The target was MadC, the malonyl-S-ACP:biotin-protein carboxyltransferase of Malonomonas rubra. The site combined a helix rich in acidic residues with neighbouring strands, loops and a short helix bearing hydrophobic side chains.

Target sequence: AKWTELQDKSFLEATARERAVGIVDEGTFTEFCGPFDKIYSPHLPLMGEAIEYDDGLVAGVGKIGKKPIFVISQEGRFIGGSIGEVSGAKMVKTIQLASDLYEEMVSEKPDLPEEMRPAVVISFETGGVRLHEANAGLLAHAEVMDQIQNCRGRVPIISLIGSRVGCFGGMGFVAAATDVIIMSQFGRLGLTGPEVIEQEMGKDEFDASDRALVYRTTGGKHKYIIGDCNYLAADSIRSFRETTTAVLQKPMEEIETFRRIGSMEKIKEQIELVKLSVSLKPKDSMDVWAHAGNENPESLINMTLDEFLAQAKRLKA

Starting nanobody: EVQLVESGGGVVQPGRSLRLSCAASGFTFSSYYMHWVRQAPGKGLEWIGYIYHSGRTFYNPSLKSLVTISRDDSTNTLYLQMNSLRAEDTAIYYCAKATPLYEALTKGRSFDYWGKGTLVTVSS

This is the structural model for those sequences.
Amino acid sequence: AKWTELQDKSFLEATARERAVGIVDEGTFTEFCGPFDKIYSPHLPLMGEAIEYDDGLVAGVGKIGKKPIFVISQEGRFIGGSIGEVSGAKMVKTIQLASDLYEEMVSEKPDLPEEMRPAVVISFETGGVRLHEANAGLLAHAEVMDQIQNCRGRVPIISLIGSRVGCFGGMGFVAAATDVIIMSQFGRLGLTGPEVIEQEMGKDEFDASDRALVYRTTGGKHKYIIGDCNYLAADSIRSFRETTTAVLQKPMEEIETFRRIGSMEKIKEQIELVKLSVSLKPKDSMDVWAHAGNENPESLINMTLDEFLAQAKRLKA
Amino acid sequence: EVQLVESGGGVVQPGRSLRLSCAASGFTFSSYYMHWVRQAPGKGLEWIGYIYHSGRTFYNPSLKSLVTISRDDSTNTLYLQMNSLRAEDTAIYYCAKATPLYEALTKGRSFDYWGKGTLVTVSS
Repeated sequence: AKWTELQDKSFLEATARERAVGIVDEGTFTEFCGPFDKIYSPHLPLMGEAIEYDDGLVAGVGKIGKKPIFVISQEGRFIGGSIGEVSGAKMVKTIQLASDLYEEMVSEKPDLPEEMRPAVVISFETGGVRLHEANAGLLAHAEVMDQIQNCRGRVPIISLIGSRVGCFGGMGFVAAATDVIIMSQFGRLGLTGPEVIEQEMGKDEFDASDRALVYRTTGGKHKYIIGDCNYLAADSIRSFRETTTAVLQKPMEEIETFRRIGSMEKIKEQIELVKLSVSLKPKDSMDVWAHAGNENPESLINMTLDEFLAQAKRLKA
Repeated sequence: EVQLVESGGGVVQPGRSLRLSCAASGFTFSSYYMHWVRQAPGKGLEWIGYIYHSGRTFYNPSLKSLVTISRDDSTNTLYLQMNSLRAEDTAIYYCAKATPLYEALTKGRSFDYWGKGTLVTVSS
């Protein structure tokens, strides 16, 4: 499809490849293919067998302006977006390539302009680890977390969550570890511990009332209010691209502040939010919104995106 | 002008080890990762491995147990250590300068310069 037509496409309904191509500048996306198609590429061995097999994960590099953007885009239509050995390896290696490029660039130019700093964009669409490859999938989670930590302060990593399957399982922890999380109102994120277990939505989403509950407890508006995501975007590739671009124009030191509350302070903050959720025993975000001081929480559901963001900033204080 | 000069080749008995050197000039050696490639008589090019400026290495899986790549940025020298040599390891061995990473990823071209090679003959 033409790149300009992709911009108006629903992020929820797009394929992993459409999301990947549409996030970066027109004509700049190079997808990492199988190793034999690029036998003389120095990076084929790093991508190895993983590149040769798609395994439900699109990986590649493009640009936004002068900035190289490494894109990882999960495809929920492939085994529910589950993480296996091949897709895990592709994710790990793609993040590693971003940090390798950063190191190459700063070794050549120590005062690297911010506009040229590489970044990683991960579009999540996964229910978790693939059962028959669980050991490899769990190892991949640990390796992805290592690469995310390696990028901190050097290569910003942006999470995009607005796909049909959402972001659940161990990938919720991965998304939480990235620098910035952008969600649409249709995105679903199951983050951590007791909250993730209580919100195991795949088993309950066949019930219409449970489905509405899922959106109110894991959805982007709720997650924005409680601080589990940083930005809301409309359900279009254009909106995710524009939000990503705006975030990446910020200097790295500012991007770091989105996740710079120290480990203990951030853990303490999350513990307090868990305690609030348990003490109120809320079924969805409306109870939490009311407790946080919103006088008419039902009105937040019907607001425009801009009106919601203005109201939500007050609630997050 | 980029120049890469391989040395250390020669005739060696099967089972022995050999260390090849590649002297680099004309570019900032420490900023680029480097490759070793070989070509056996009558065969195509076979990639051996590379080493990043950080020292991290990656190898052709079929050769991983037989080779070690290292570099010395203070002398602008790339090394290939080969162990347990076999007759099938007889080849001309080349070092090559990697294409800058972004261009390699987007244009599919691994090397932009390589040397004239050094011949290794493994025979009893």

Numbering is sequential along each chain and follows no antibody scheme. All structures and changes in binding were computed by a model, and none was measured. Each trial modified the parent, meaning the best design so far.

Trial 1 made A98->G + R109->L in CDR3, where neither residue had a steady target contact. The pair was predicted to be harmless but brought no gain, so the parent stayed. L109 settled against target P45 and L46, a hydrophobic match that yielded no net benefit here.

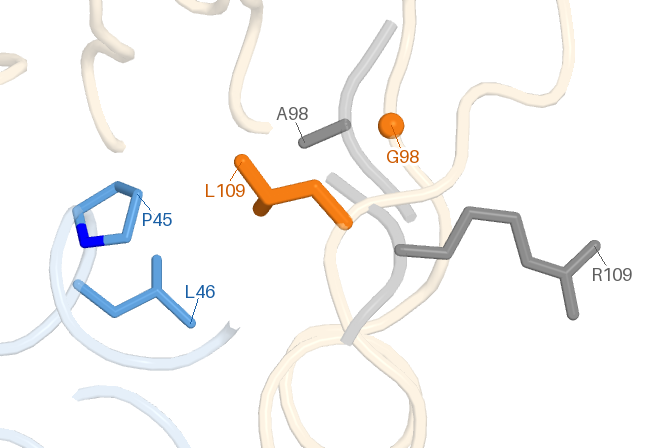
R109->L + A98->G near target P45 and L46, with old side chains gray, new ones orange and target residues blue. Each close-up shows one of several predicted models, with close polar atoms joined by dashes; only those that persist from model to model count as bonds in the text.

Trial 2 paired T28->R + A98->G; T28, in CDR1, also lacked a stable contact. Predicted affinity was far higher, and this became the parent. R28 lay against target E108, while binder Y32 reached target E104 and binder Y33 hydrogen-bonded to target D100. A positive side chain plausibly suited the acidic helix, though neither mutation was tested alone.

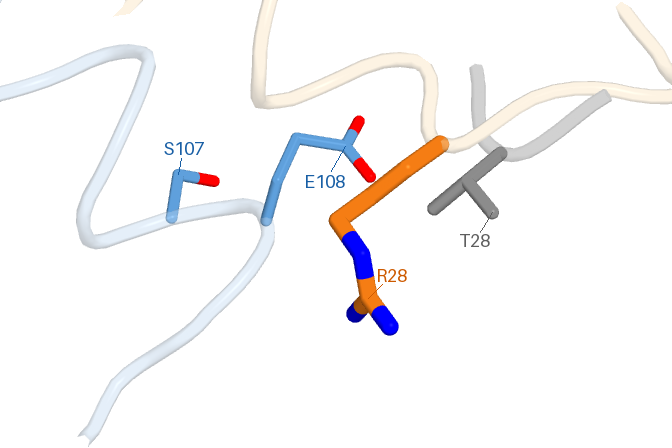
T28->R beside target S107 and E108.

Trial 3, R28->I, replaced the arginine resting on target E108. The variant was predicted to bind slightly more weakly and was dropped. Isoleucine still touched E108, suggesting that arginine's charge or reach added a little beyond packing.

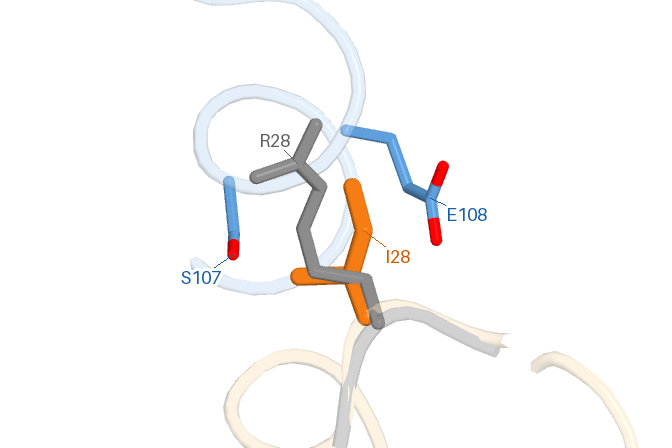
R28->I beside target S107 and E108.

Trial 4 made R28->T + Y32->F in CDR1. Both old residues touched target E108, and Y32 also hydrogen-bonded to it and leaned on target E104. The combination was predicted to be harmful and was discarded. T28 only grazed E108, while the phenylalanine kept that contact but lacked the hydroxyl for the hydrogen bond. Either loss could have mattered.

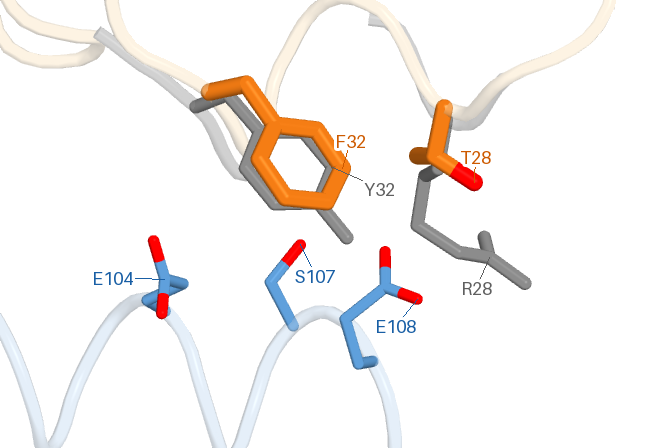
R28->T + Y32->F with target E104, S107 and E108.

Trial 5 introduced G98->H at a CDR3 position with no regular target partner. By the model, this design was less likely to bind, so glycine stayed. The histidine met target Y40 in a shifted pose, and binder Y33 and Y52 lost their packing against target D100. The original arrangement may have had room only for something small, such as glycine or alanine.

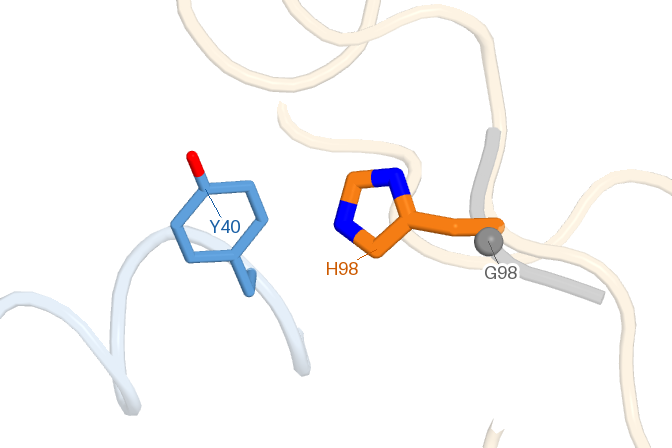
G98->H with target Y40.

Trial 6, S110->A, changed a CDR3 serine that brushed target P42 and P45. It was predicted to be slightly helpful and was carried forward. Alanine made no lasting contact, so the contacts did not explain the gain.

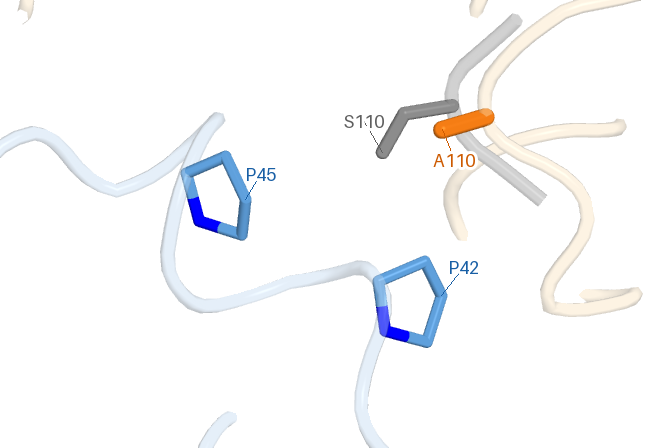
S110->A near target P42 and P45.

Trial 7 combined R28->T + Y32->W + A110->S. In this parent, R28 rested on target S107 and hydrogen-bonded to its backbone, Y32 engaged target E104 and E108, and A110 had no steady partner. Predicted affinity was far lower, and the parent stayed. The pose moved: T28 lost S107, W32 kept the tyrosine's contacts, and S110 bonded to the backbone of target Y40. The lost arginine or the bulkier ring might have displaced the binder, but their effects could not be separated.

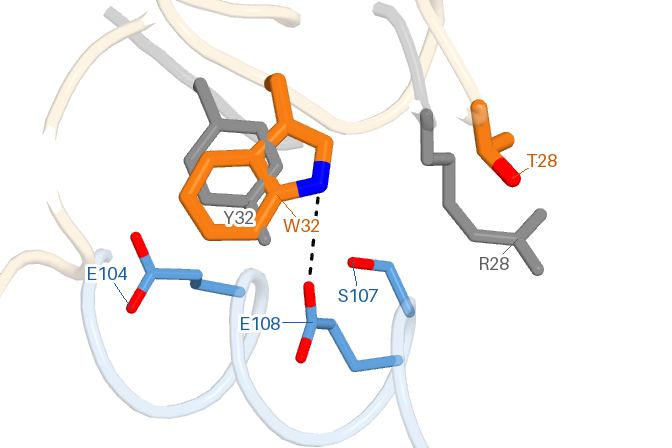
R28->T + Y32->W with target E104, S107 and E108.

Trial 8 made R28->T + H35->G + A110->S. Of the old residues, only R28 had a consistent contact, with target S107. The set was predicted to be very damaging and was dropped. The model could not place the binder reliably, leaving no contacts to interpret.

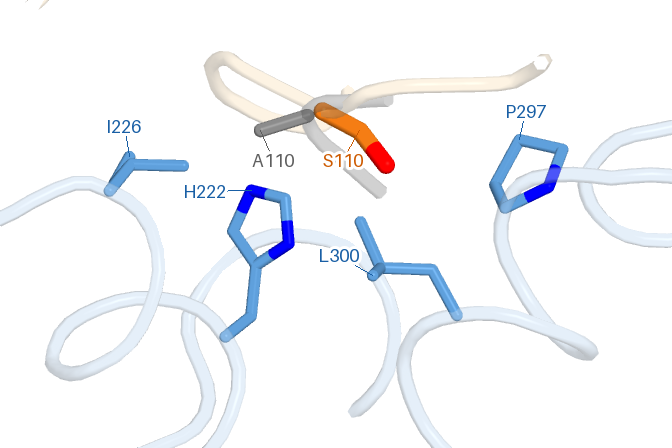
A110->S, with the old binder overlaid on the new pose, near target H222, I226, P297 and L300.

Trial 9 made Y50->N + F58->E in CDR2, where Y50 touched target P45 and F58 touched target G48. The pair was predicted to be tolerated, with essentially no change, and was not kept. In a shifted pose, E58 met target L46 and formed a salt bridge with target K93, while N50 only skimmed target P42 and L46. The new charge pair may have offset the lost aromatic packing.

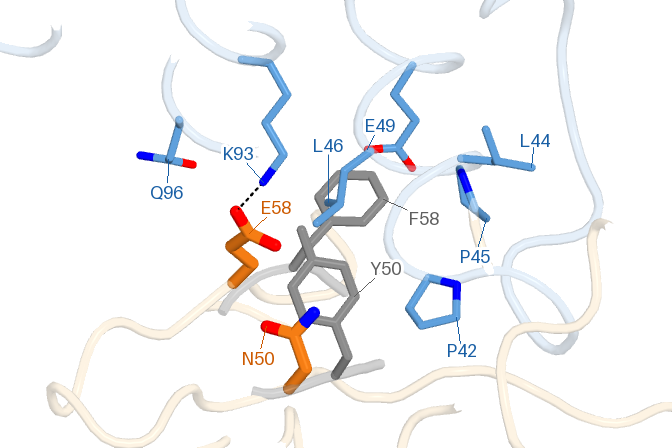
Y50->N + F58->E among target residues including P42, P45, L46 and K93.

Trial 10 tried R28->T + K97->T + A110->S. R28 held target S107, whereas K97 and A110 in CDR3 had no steady contacts. By the model, the variant was far less likely to bind, and the parent remained. No dependable pose emerged, so the cause was unclear.

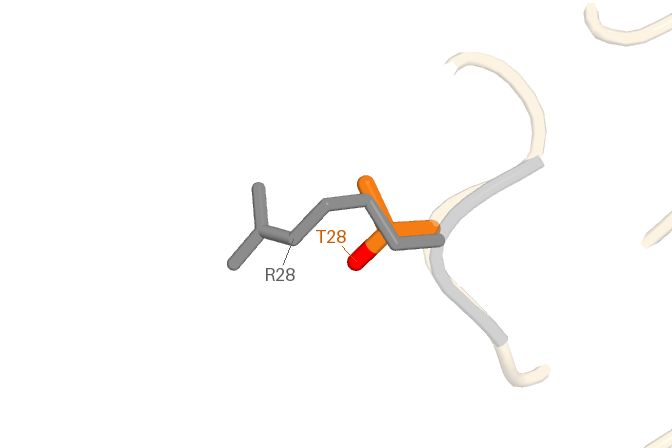
R28->T, with the old binder overlaid on the new pose and no target residue close enough to draw.

Trial 11 was R28->T + T106->M + A110->S, combining the same mutations at 28 and 110 with one at a CDR3 threonine that grazed target T30 and V61. It was predicted to bind far more weakly and was discarded. M106 nestled against target V61, K63 and P68, but the pose shifted, T28 made no stable contact, and binder Y32 lost its hold on target E104 and E108. The added packing apparently could not make up for the CDR1 losses.

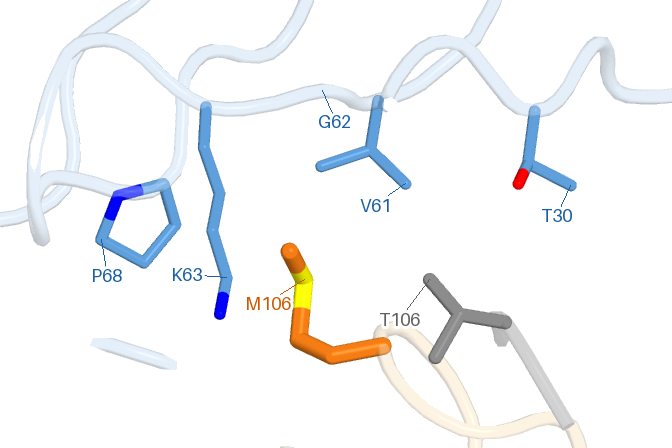
T106->M with target T30, V61, G62, K63 and P68.

Trial 12 made F58->E alone, replacing the ring that lay on target G48. This was predicted to be slightly advantageous and gave the new parent. E58 formed a salt bridge with target K93, the likely source of the gain. That result also suggested that Y50->N had cancelled a small benefit in trial 9.

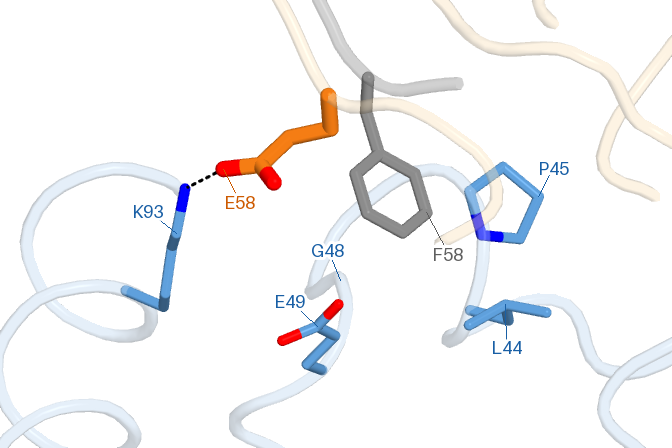
F58->E with target L44, P45, G48, E49 and K93.

Trial 13 made Y33->I + H35->Y in CDR1. Y33 had packed against target L46 and D100 and hydrogen-bonded to D100, while H35 had no regular contact. Predicted affinity was lower, and neither mutation was kept. The binder shifted, placing I33 on target Y40 and Y35 loosely near target F36, I39 and Y40, and CDR2 lost hydrogen bonds to target Q96 and E103. Losing the D100 anchor or adding bulk at 35 could have been responsible.

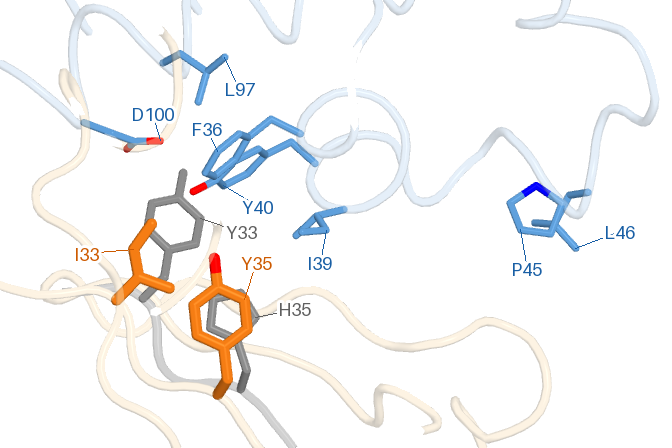
Y33->I + H35->Y among target residues including F36, I39, Y40, L46 and D100.

Trial 14, Y50->L, replaced the tyrosine lying against target P45 and L46. The mutation was predicted to be harmful and was dropped. Leucine kept both contacts, but binder R28 and Y32 lost their hydrogen bonds to target S107 and E108, respectively. Together with the asparagine variant, this suggested that tyrosine helped seat the whole binder.

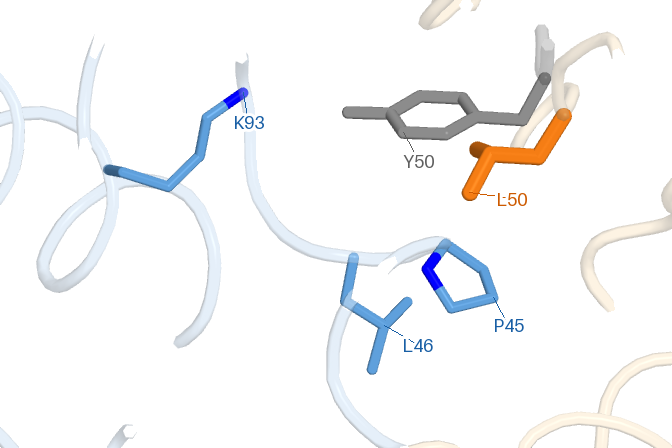
Y50->L with target P45, L46 and K93.

The best design overall came from trial 12 and carried T28->R + F58->E + A98->G + S110->A. It was predicted to bind far more tightly than the start, with moderate confidence in the modelled interface.

Final sequence: EVQLVESGGGVVQPGRSLRLSCAASGFRFSSYYMHWVRQAPGKGLEWIGYIYHSGRTEYNPSLKSLVTISRDDSTNTLYLQMNSLRAEDTAIYYCAKGTPLYEALTKGRAFDYWGKGTLVTVSS

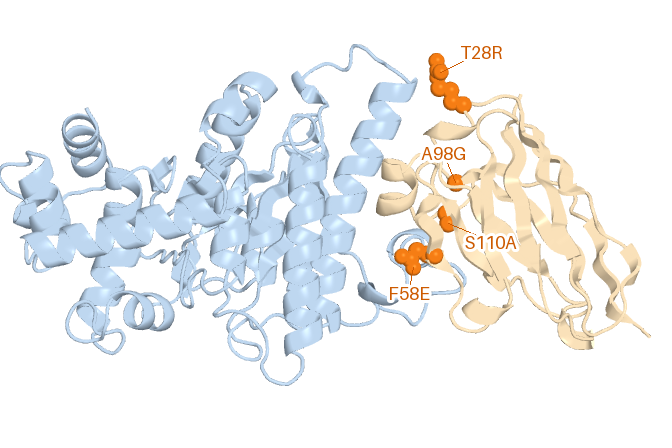
The whole final complex, with the target pale blue, the binder pale orange and side chains that differ from the start as orange spheres.

The predictions favored a binder that met the acidic helix with basic and hydrogen-bonding side chains: R28 at target S107, Y32 at target E104 and E108, and Y33 at target D100. They also favored tyrosine at 50 over target P45 and L46, glutamate at 58 opposite target K93, and small residues at 98 and 110.

Other contacts were never tested by mutation. Binder Y52, H53 and R56 made polar contacts along target Q96, D100 and E103, while binder L101, Y102 and L105 covered a hydrophobic patch that included target F32, L46, V61, F70 and L101.

The model disfavored histidine at binder position 98, leucine at 50, Y33->I + H35->Y, and every combination that returned 28 to threonine. New contacts that came with a shifted pose never raised predicted affinity.